# Mutations at a nanobody interface with excisionase

The target was excisionase from Lactobacillales.

Target sequence: MSKENEAEWVNKDGLIQRFEGLNRNTLNALLMEMRNNTEFHEYVINPTQRLVWINVEGFLKFLKWKAHERGY

Starting nanobody, numbered sequentially along the chain: QWQLVESGGGLVQAGGSLRLSCTASGFPVSEYRMAWYRQTAGNEREWVAFIIRLGLTPYAKSVKGRFTISRDNAKNTVYLQMNSLKPEDTAVYYCATVDTSPYGRNDFHWGQGTPVTVSS

Co-folded model of the target and the binder:
Amino acid sequence: MSKENEAEWVNKDGLIQRFEGLNRNTLNALLMEMRNNTEFHEYVINPTQRLVWINVEGFLKFLKWKAHERGY
Amino acid sequence: QWQLVESGGGLVQAGGSLRLSCTASGFPVSEYRMAWYRQTAGNEREWVAFIIRLGLTPYAKSVKGRFTISRDNAKNTVYLQMNSLKPEDTAVYYCATVDTSPYGRNDFHWGQGTPVTVSS
Repeated sequence: MSKENEAEWVNKDGLIQRFEGLNRNTLNALLMEMRNNTEFHEYVINPTQRLVWINVEGFLKFLKWKAHERGY
Repeated sequence: QWQLVESGGGLVQAGGSLRLSCTASGFPVSEYRMAWYRQTAGNEREWVAFIIRLGLTPYAKSVKGRFTISRDNAKNTVYLQMNSLKPEDTAVYYCATVDTSPYGRNDFHWGQGTPVTVSS
């Protein structure tokens, strides 16, 4: 069974569909933050200039990290 | 100076296999996002695979399950193992580093390319 070893990469619409309340403007801001972070930029790739793929697990880690940074 | 030198291309029958190599000098491949792209005449370069610094390996849909990108840090080399080759895989294959700005703009450092021909 190799499901745990496969990275799941989705486009922006794929993330928006997965996360209730996530809109494109908010996602674009989060992706810019991820690209500016030395750890989290690894989870955002641009195979072409107009195509963005985001690692789903990496996105979740980023959101958890942001929640901790804000001192919940 | 950063340099990337591809090798291993050639002529192969459909269903066959090839392993491409990309040896880097001037920087360690382990510290950068590395990629393979390919190009047919008259077309833009098509993305094939990445290996990111963390070791994750996303693939284009057309090659997933048939191609494997890997790296050997001791040899400062990135590989593309190509199995179950099809005539549609015929192209010049390029190794690259990819640096993507916070605004999503790619900067590439390209190798010279290695041609692969898959005959039916």

All structures and changes in binding were predicted by computation, and none was measured.

## The CDR3 loop and its neighbours

The first design, Tyr59Leu/Ser101Asp, altered two binder residues that only grazed the target, Tyr59 at Trp53 and Ser101 at Arg35. The pair made for a better predicted binder and became the reference, the best design so far and the basis for further mutations. Both new residues remained peripheral, although binder Arg53 now packed against target Glu42. The contacts offered no clear explanation for the gain.

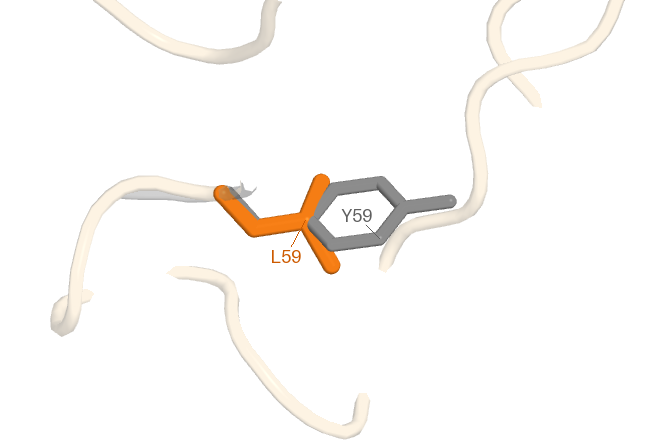
Tyr59Leu, with the old side chain gray and the new one orange; target residues, elsewhere blue, are too distant to be drawn. Throughout, dashed lines are the polar contacts of just the one model drawn; some don't hold up in repeat predictions, and the text doesn't count them.

Pro102Asp/Gly104Asp replaced a CDR3 proline resting on target Asn36 and a glycine whose backbone hydrogen-bonded to target Asn46. Affinity was estimated to be far below that of the reference, and no reliable binding pose emerged. The loop may have depended on glycine's backbone freedom or tolerated extra negative charge poorly.

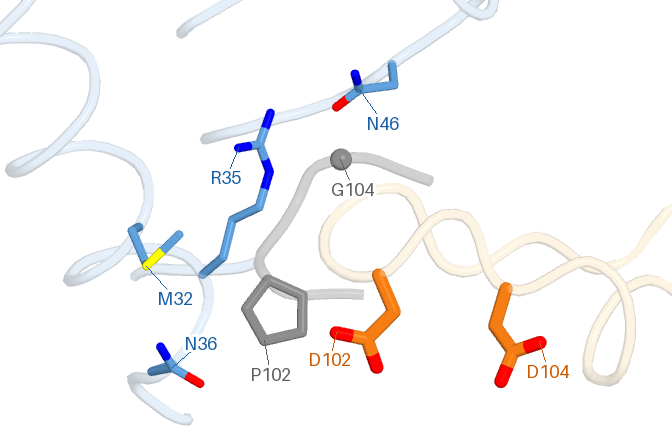
Pro102Asp/Gly104Asp laid onto the reference pose, with target Met32, Arg35, Asn36 and Asn46.

Arg33Gln/Leu59Tyr/Pro102Ala restored the peripheral tyrosine and replaced the same proline. It also removed CDR1 Arg33, which hydrogen-bonded to the target backbone at His41 and Val44 and lay against Ile45. Following these mutations, the modelled complex was less stable. All three new residues made only glancing contact, and binder Phe50, Ile52 and Leu54 each lost some packing, suggesting a loosening that extended into CDR2.

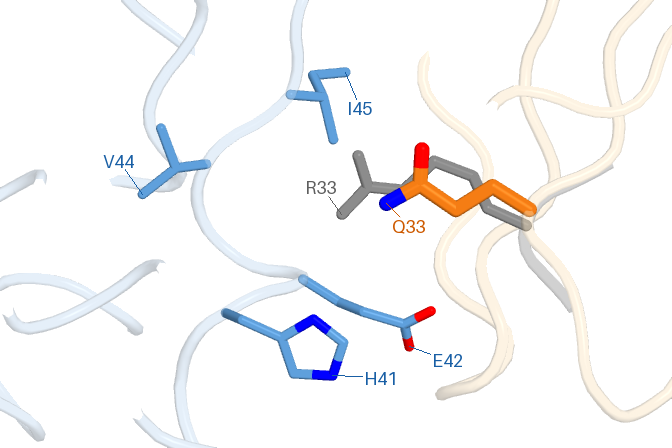
Arg33Gln, with target His41, Glu42, Val44 and Ile45.

Arg105Asn/Asn106Thr changed an arginine with no lasting target contact and an asparagine that hydrogen-bonded to the backbone of target Asn46. Predicted binding deteriorated. Thr106 bonded through its own backbone to target Gln49 instead, and binder Phe50 also lost its packing on Asn46. New hydrogen bonds elsewhere apparently did not compensate for the looser hold on that residue.

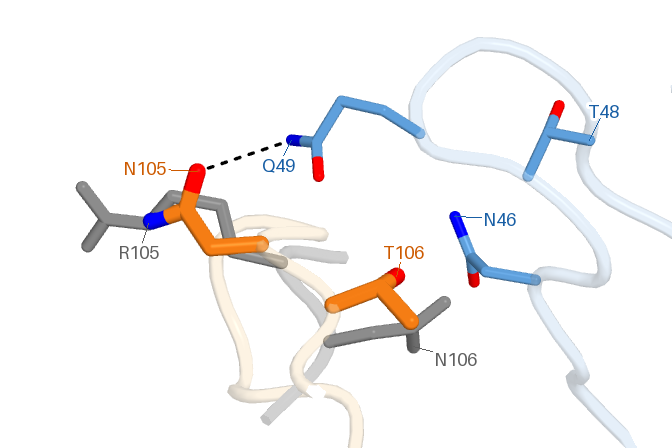
Arg105Asn/Asn106Thr, with target Asn46, Thr48 and Gln49.

Asp101Trp/Pro102Ala affected residues that respectively brushed target Arg35 and rested on target Asn36. It made for a far worse predicted binder, which could not be placed with confidence. Fitting a bulky indole beside the target helix while losing proline's rigidity may have disturbed the loop.

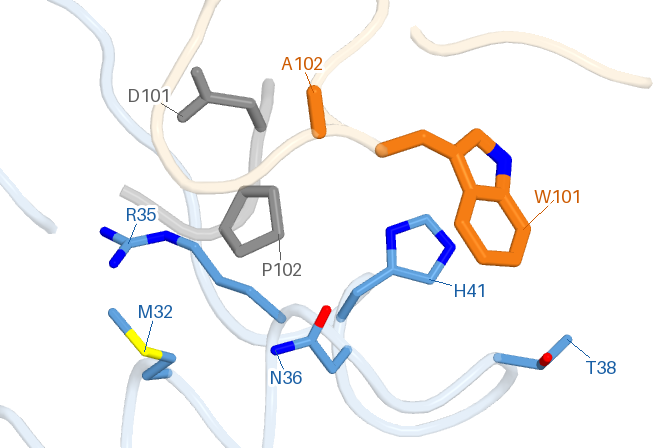
Asp101Trp/Pro102Ala laid onto the reference pose, with target Met32, Arg35, Asn36, Thr38 and His41.

## The target surface from Glu42 to Pro47

Phe50Tyr/Arg53Ser lay in CDR2. Phe50 had covered target Ile45, Asn46 and Pro47, while Arg53 had formed a salt bridge with target Glu42 and a hydrogen bond to the backbone of target Thr38. Estimated affinity was lower than that of the reference. Tyr50 bonded to the Asn46 backbone but no longer packed on Pro47, and Ser53 hydrogen-bonded to Glu42. These bonds were perhaps poor substitutes for nonpolar packing and a charge pair.

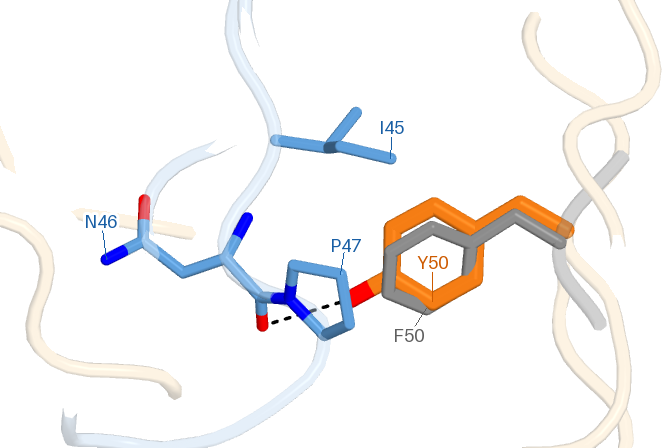
Phe50Tyr, with target Ile45, Asn46 and Pro47.

Arg33Gln/Thr100Val/Asn106Gln replaced two side chains that bonded to the target backbone, together with a threonine lying against target Asn46. The complex was predicted to be much less stable and had no dependable pose. Disturbing the contacts at target His41, Val44 and Asn46 together may have left too little to align the binder.

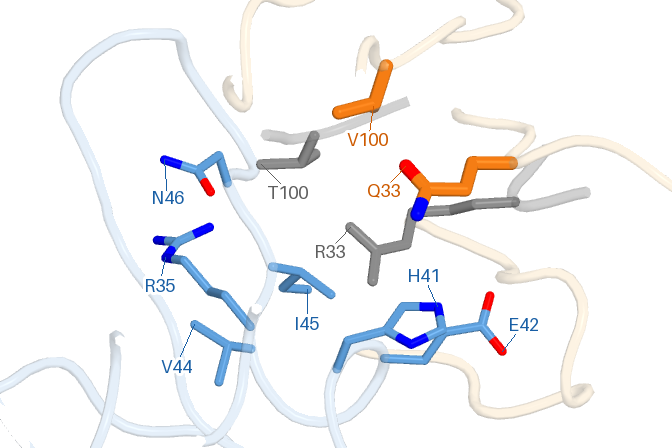
Arg33Gln/Thr100Val, with target Arg35, His41, Glu42, Val44, Ile45 and Asn46.

In Ile52Lys/Pro58Leu/Pro102Glu, Ile52 had touched target Trp9 and Glu42, Pro58 had nestled among target Trp9, Ile45 and Trp53, and Pro102 had met target Asn36. Predicted binding deteriorated sharply, leaving the pose uncertain. Plausible causes included a charge beside Trp9, crowding at position 58 and another acidic residue in CDR3.

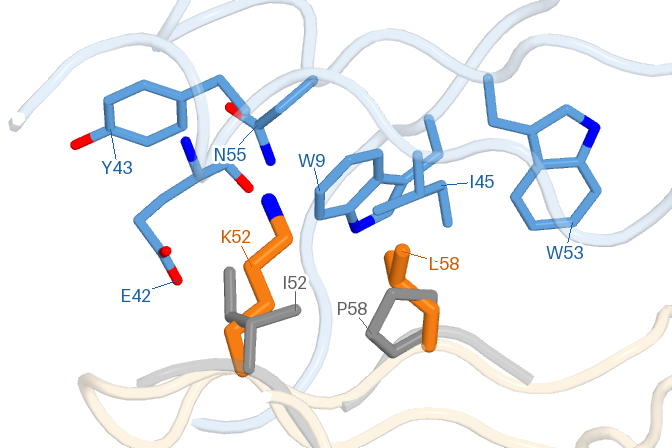
Ile52Lys/Pro58Leu laid onto the reference pose, with target Trp9, Glu42, Tyr43, Ile45 and Trp53.

Arg53Tyr/Thr57Ala removed the arginine paired with target Glu42 and a threonine that scarcely reached target Asn5. The result was a much poorer predicted binder with no well-defined placement. Because Thr57 made so little contact, exchanging the flexible cation for an aromatic ring seemed the likelier cause, although it was not tested alone.

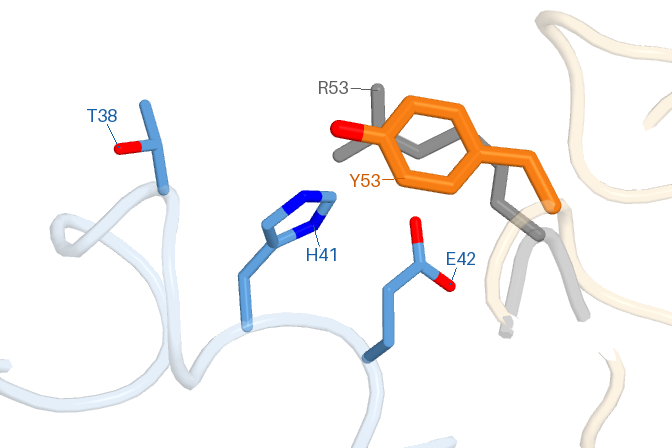
Arg53Tyr, with target Thr38, His41 and Glu42.

Phe50Tyr/Arg53Thr/Thr57Gly changed those two residues along with the phenylalanine over target Ile45 to Pro47. Affinity was estimated to fall below that of the reference. Tyr50 retained Ile45 and Pro47, and Thr53 hydrogen-bonded to Glu42 without a salt bridge. Despite some new contacts, binder Leu54, Leu56 and Thr100 lost packing, which may have compounded the loss of charge.

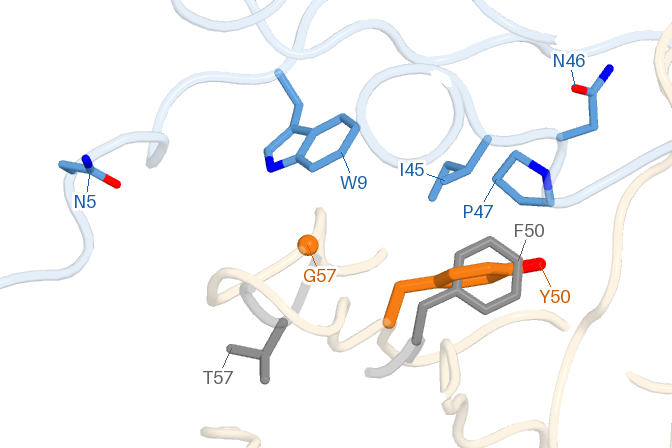
Phe50Tyr/Thr57Gly, with target Asn5, Trp9, Ile45, Asn46 and Pro47.

Phe50Met/Pro102Ile replaced that phenylalanine and the proline on target Asn36. The modelled complex was more stable, and this design became the reference. Met50 packed only on target Ile45, Ile102 reached both Arg35 and Asn36, and binder Leu54 gained a backbone hydrogen bond to target Glu42. A flexible methionine may have let CDR2 settle, or isoleucine may have fitted the helix better.

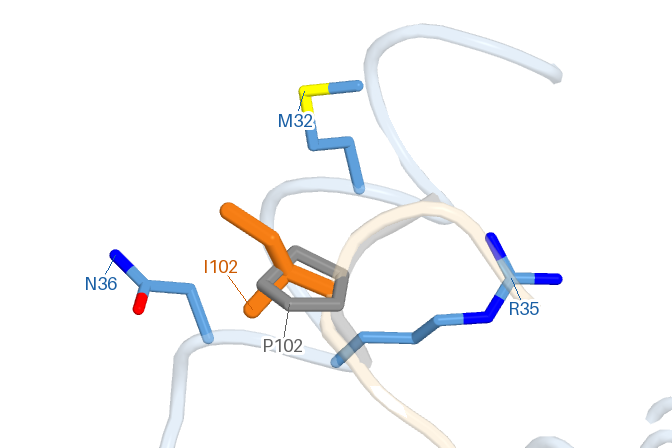
Pro102Ile, with target Met32, Arg35 and Asn36.

## The target helices and the Trp9 patch

Arg33Lys/Arg53Lys/Leu54Val altered the arginine bonded to target His41 and Val44, the arginine against target Glu42, and a leucine covering Glu42 and Tyr43. Predicted binding weakened relative to the new reference. Both lysines preserved the arginines' contacts, whereas Val54 hardly reached its partners and lost the backbone bond. This pointed tentatively to a need for leucine's length.

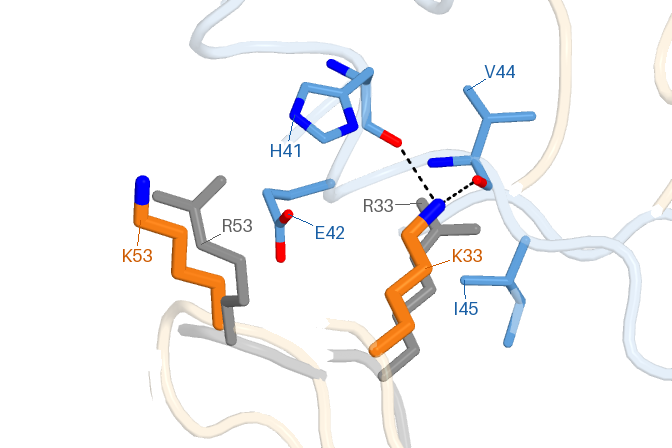
Arg33Lys/Arg53Lys, with target His41, Glu42, Val44 and Ile45.

Leu56Trp/Ile102Gln replaced a leucine on target Trp9 and Tyr43 and the isoleucine on target Arg35 and Asn36. It made for a worse predicted binder, even though Trp56 spread across target Asn5, Trp9, Ile45 and Trp53 and Gln102 hydrogen-bonded to the helix. Packing on Tyr43 disappeared, as did that of binder Pro58 on Trp9 and the Leu54 backbone bond, so the indole may have displaced better-fitting contacts.

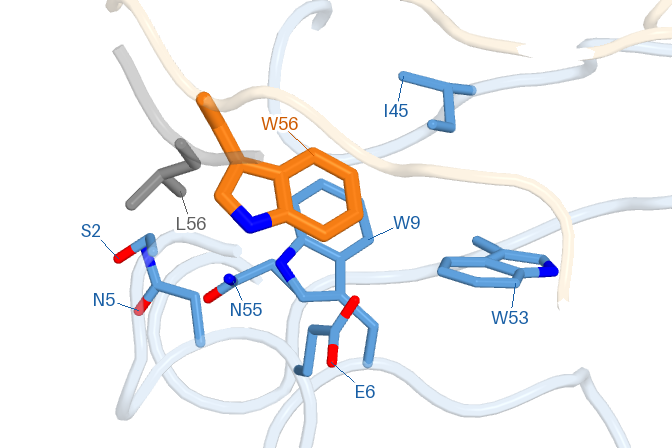
Leu56Trp, with target residues including Asn5, Trp9, Ile45 and Trp53.

Ile102Ala/Arg105Asn shortened the same isoleucine and replaced an arginine that had no steady partner. Estimated affinity was close to that of the reference, which was retained. Ala102 only skimmed the target helix, and Asn105 found no lasting contact. Unless the mutations offset each other, neither bulk at 102 nor charge at 105 appeared essential.

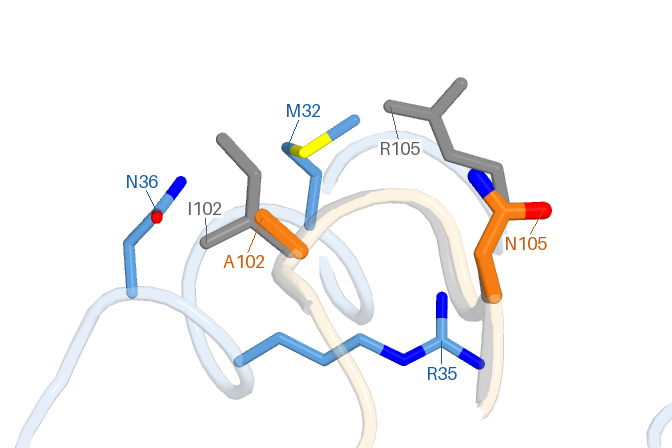
Ile102Ala/Arg105Asn, with target Met32, Arg35 and Asn36.

Arg33Pro/Leu54Phe/Pro58Leu changed the residues facing the target's His41 and Val44 backbone, its Glu42 and Tyr43, and its Trp9 patch, respectively. The complex was predicted to be far less stable, with no trustworthy pose. Adding one proline and removing another could have distorted the binder, while the larger residues at 54 and 58 could have crowded the interface.

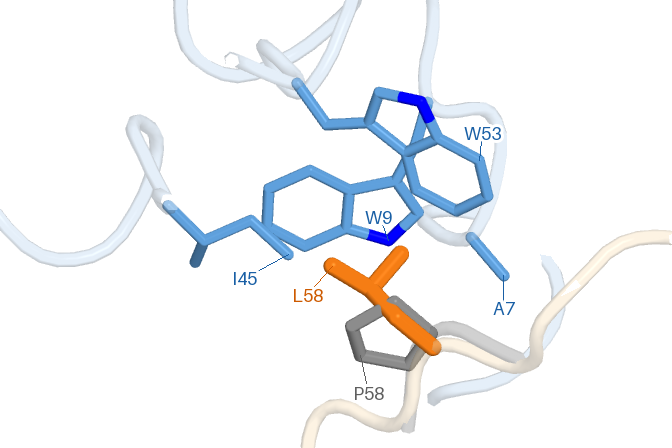
Pro58Leu laid onto the reference pose, with target Ala7, Trp9, Ile45 and Trp53.

Arg33Gln/Ile52Asn/Asn106Thr replaced the arginine and asparagine bonded to the target backbone and the isoleucine between target Trp9 and Glu42. Predicted binding improved, and the mutations were kept. Gln33 made only light contact, but Asn52 hydrogen-bonded to both the backbone and side chain of Glu42. Thr106 held target Asn46 and added Gln49, while binder Trp47 and Met50 gained packing on target Leu51 and Pro47, respectively. Gln33 and Thr106 had each appeared in poorer designs, so their effects probably depended on context, perhaps on Asn52.

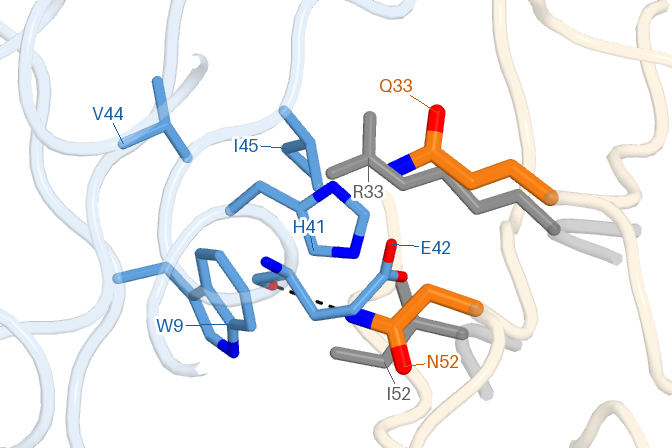
Arg33Gln/Ile52Asn, with target Trp9, His41, Glu42, Val44 and Ile45.

## The interface as a whole

This last design was the best overall, carrying Arg33Gln/Phe50Met/Ile52Asn/Tyr59Leu/Ser101Asp/Pro102Ile/Asn106Thr. It was predicted to bind far better than the starting nanobody, with moderate confidence in the modelled interface.

Final sequence: QWQLVESGGGLVQAGGSLRLSCTASGFPVSEYQMAWYRQTAGNEREWVAMINRLGLTPLAKSVKGRFTISRDNAKNTVYLQMNSLKPEDTAVYYCATVDTDIYGRTDFHWGQGTPVTVSS

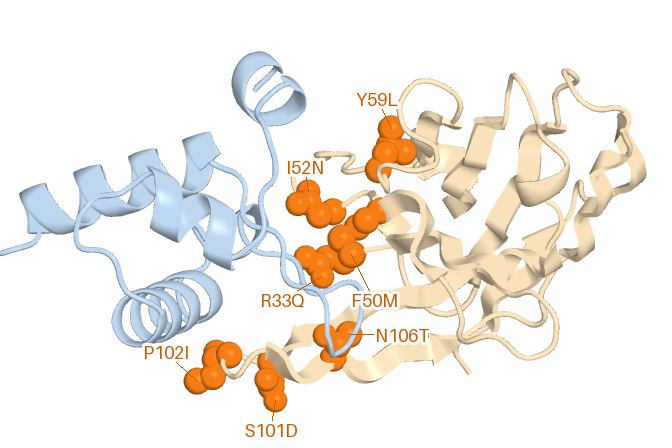
The final complex, with the target pale blue, the binder pale orange and side chains that differ from the start as orange spheres.

The predictions favored polar partners for target Glu42, namely Asn52 and Arg53, surrounded by nonpolar packing. Binder Leu54 and Leu56 covered target Tyr43, compact Pro58 fitted the Trp9 patch, and Trp47 and Met50 covered target Ile45 and Pro47. In CDR3, Thr100, Gly104 and a short hydrogen-bonding side chain at 106 held target Asn46, while Tyr103 and a nonpolar residue at 102 faced the Met32 helix. Framework Tyr37 bonded to the target backbone, and framework Glu44 paired with target Arg50.

Because mutations always came in groups, the cautions remained inferences. The predictions disfavored acidic residues at 102 or 104, tryptophan at 56 or 101, tyrosine at 50, lysine at 52, leucine at 58, proline at 33, replacement of Leu54, and loss of the positive charge at 53.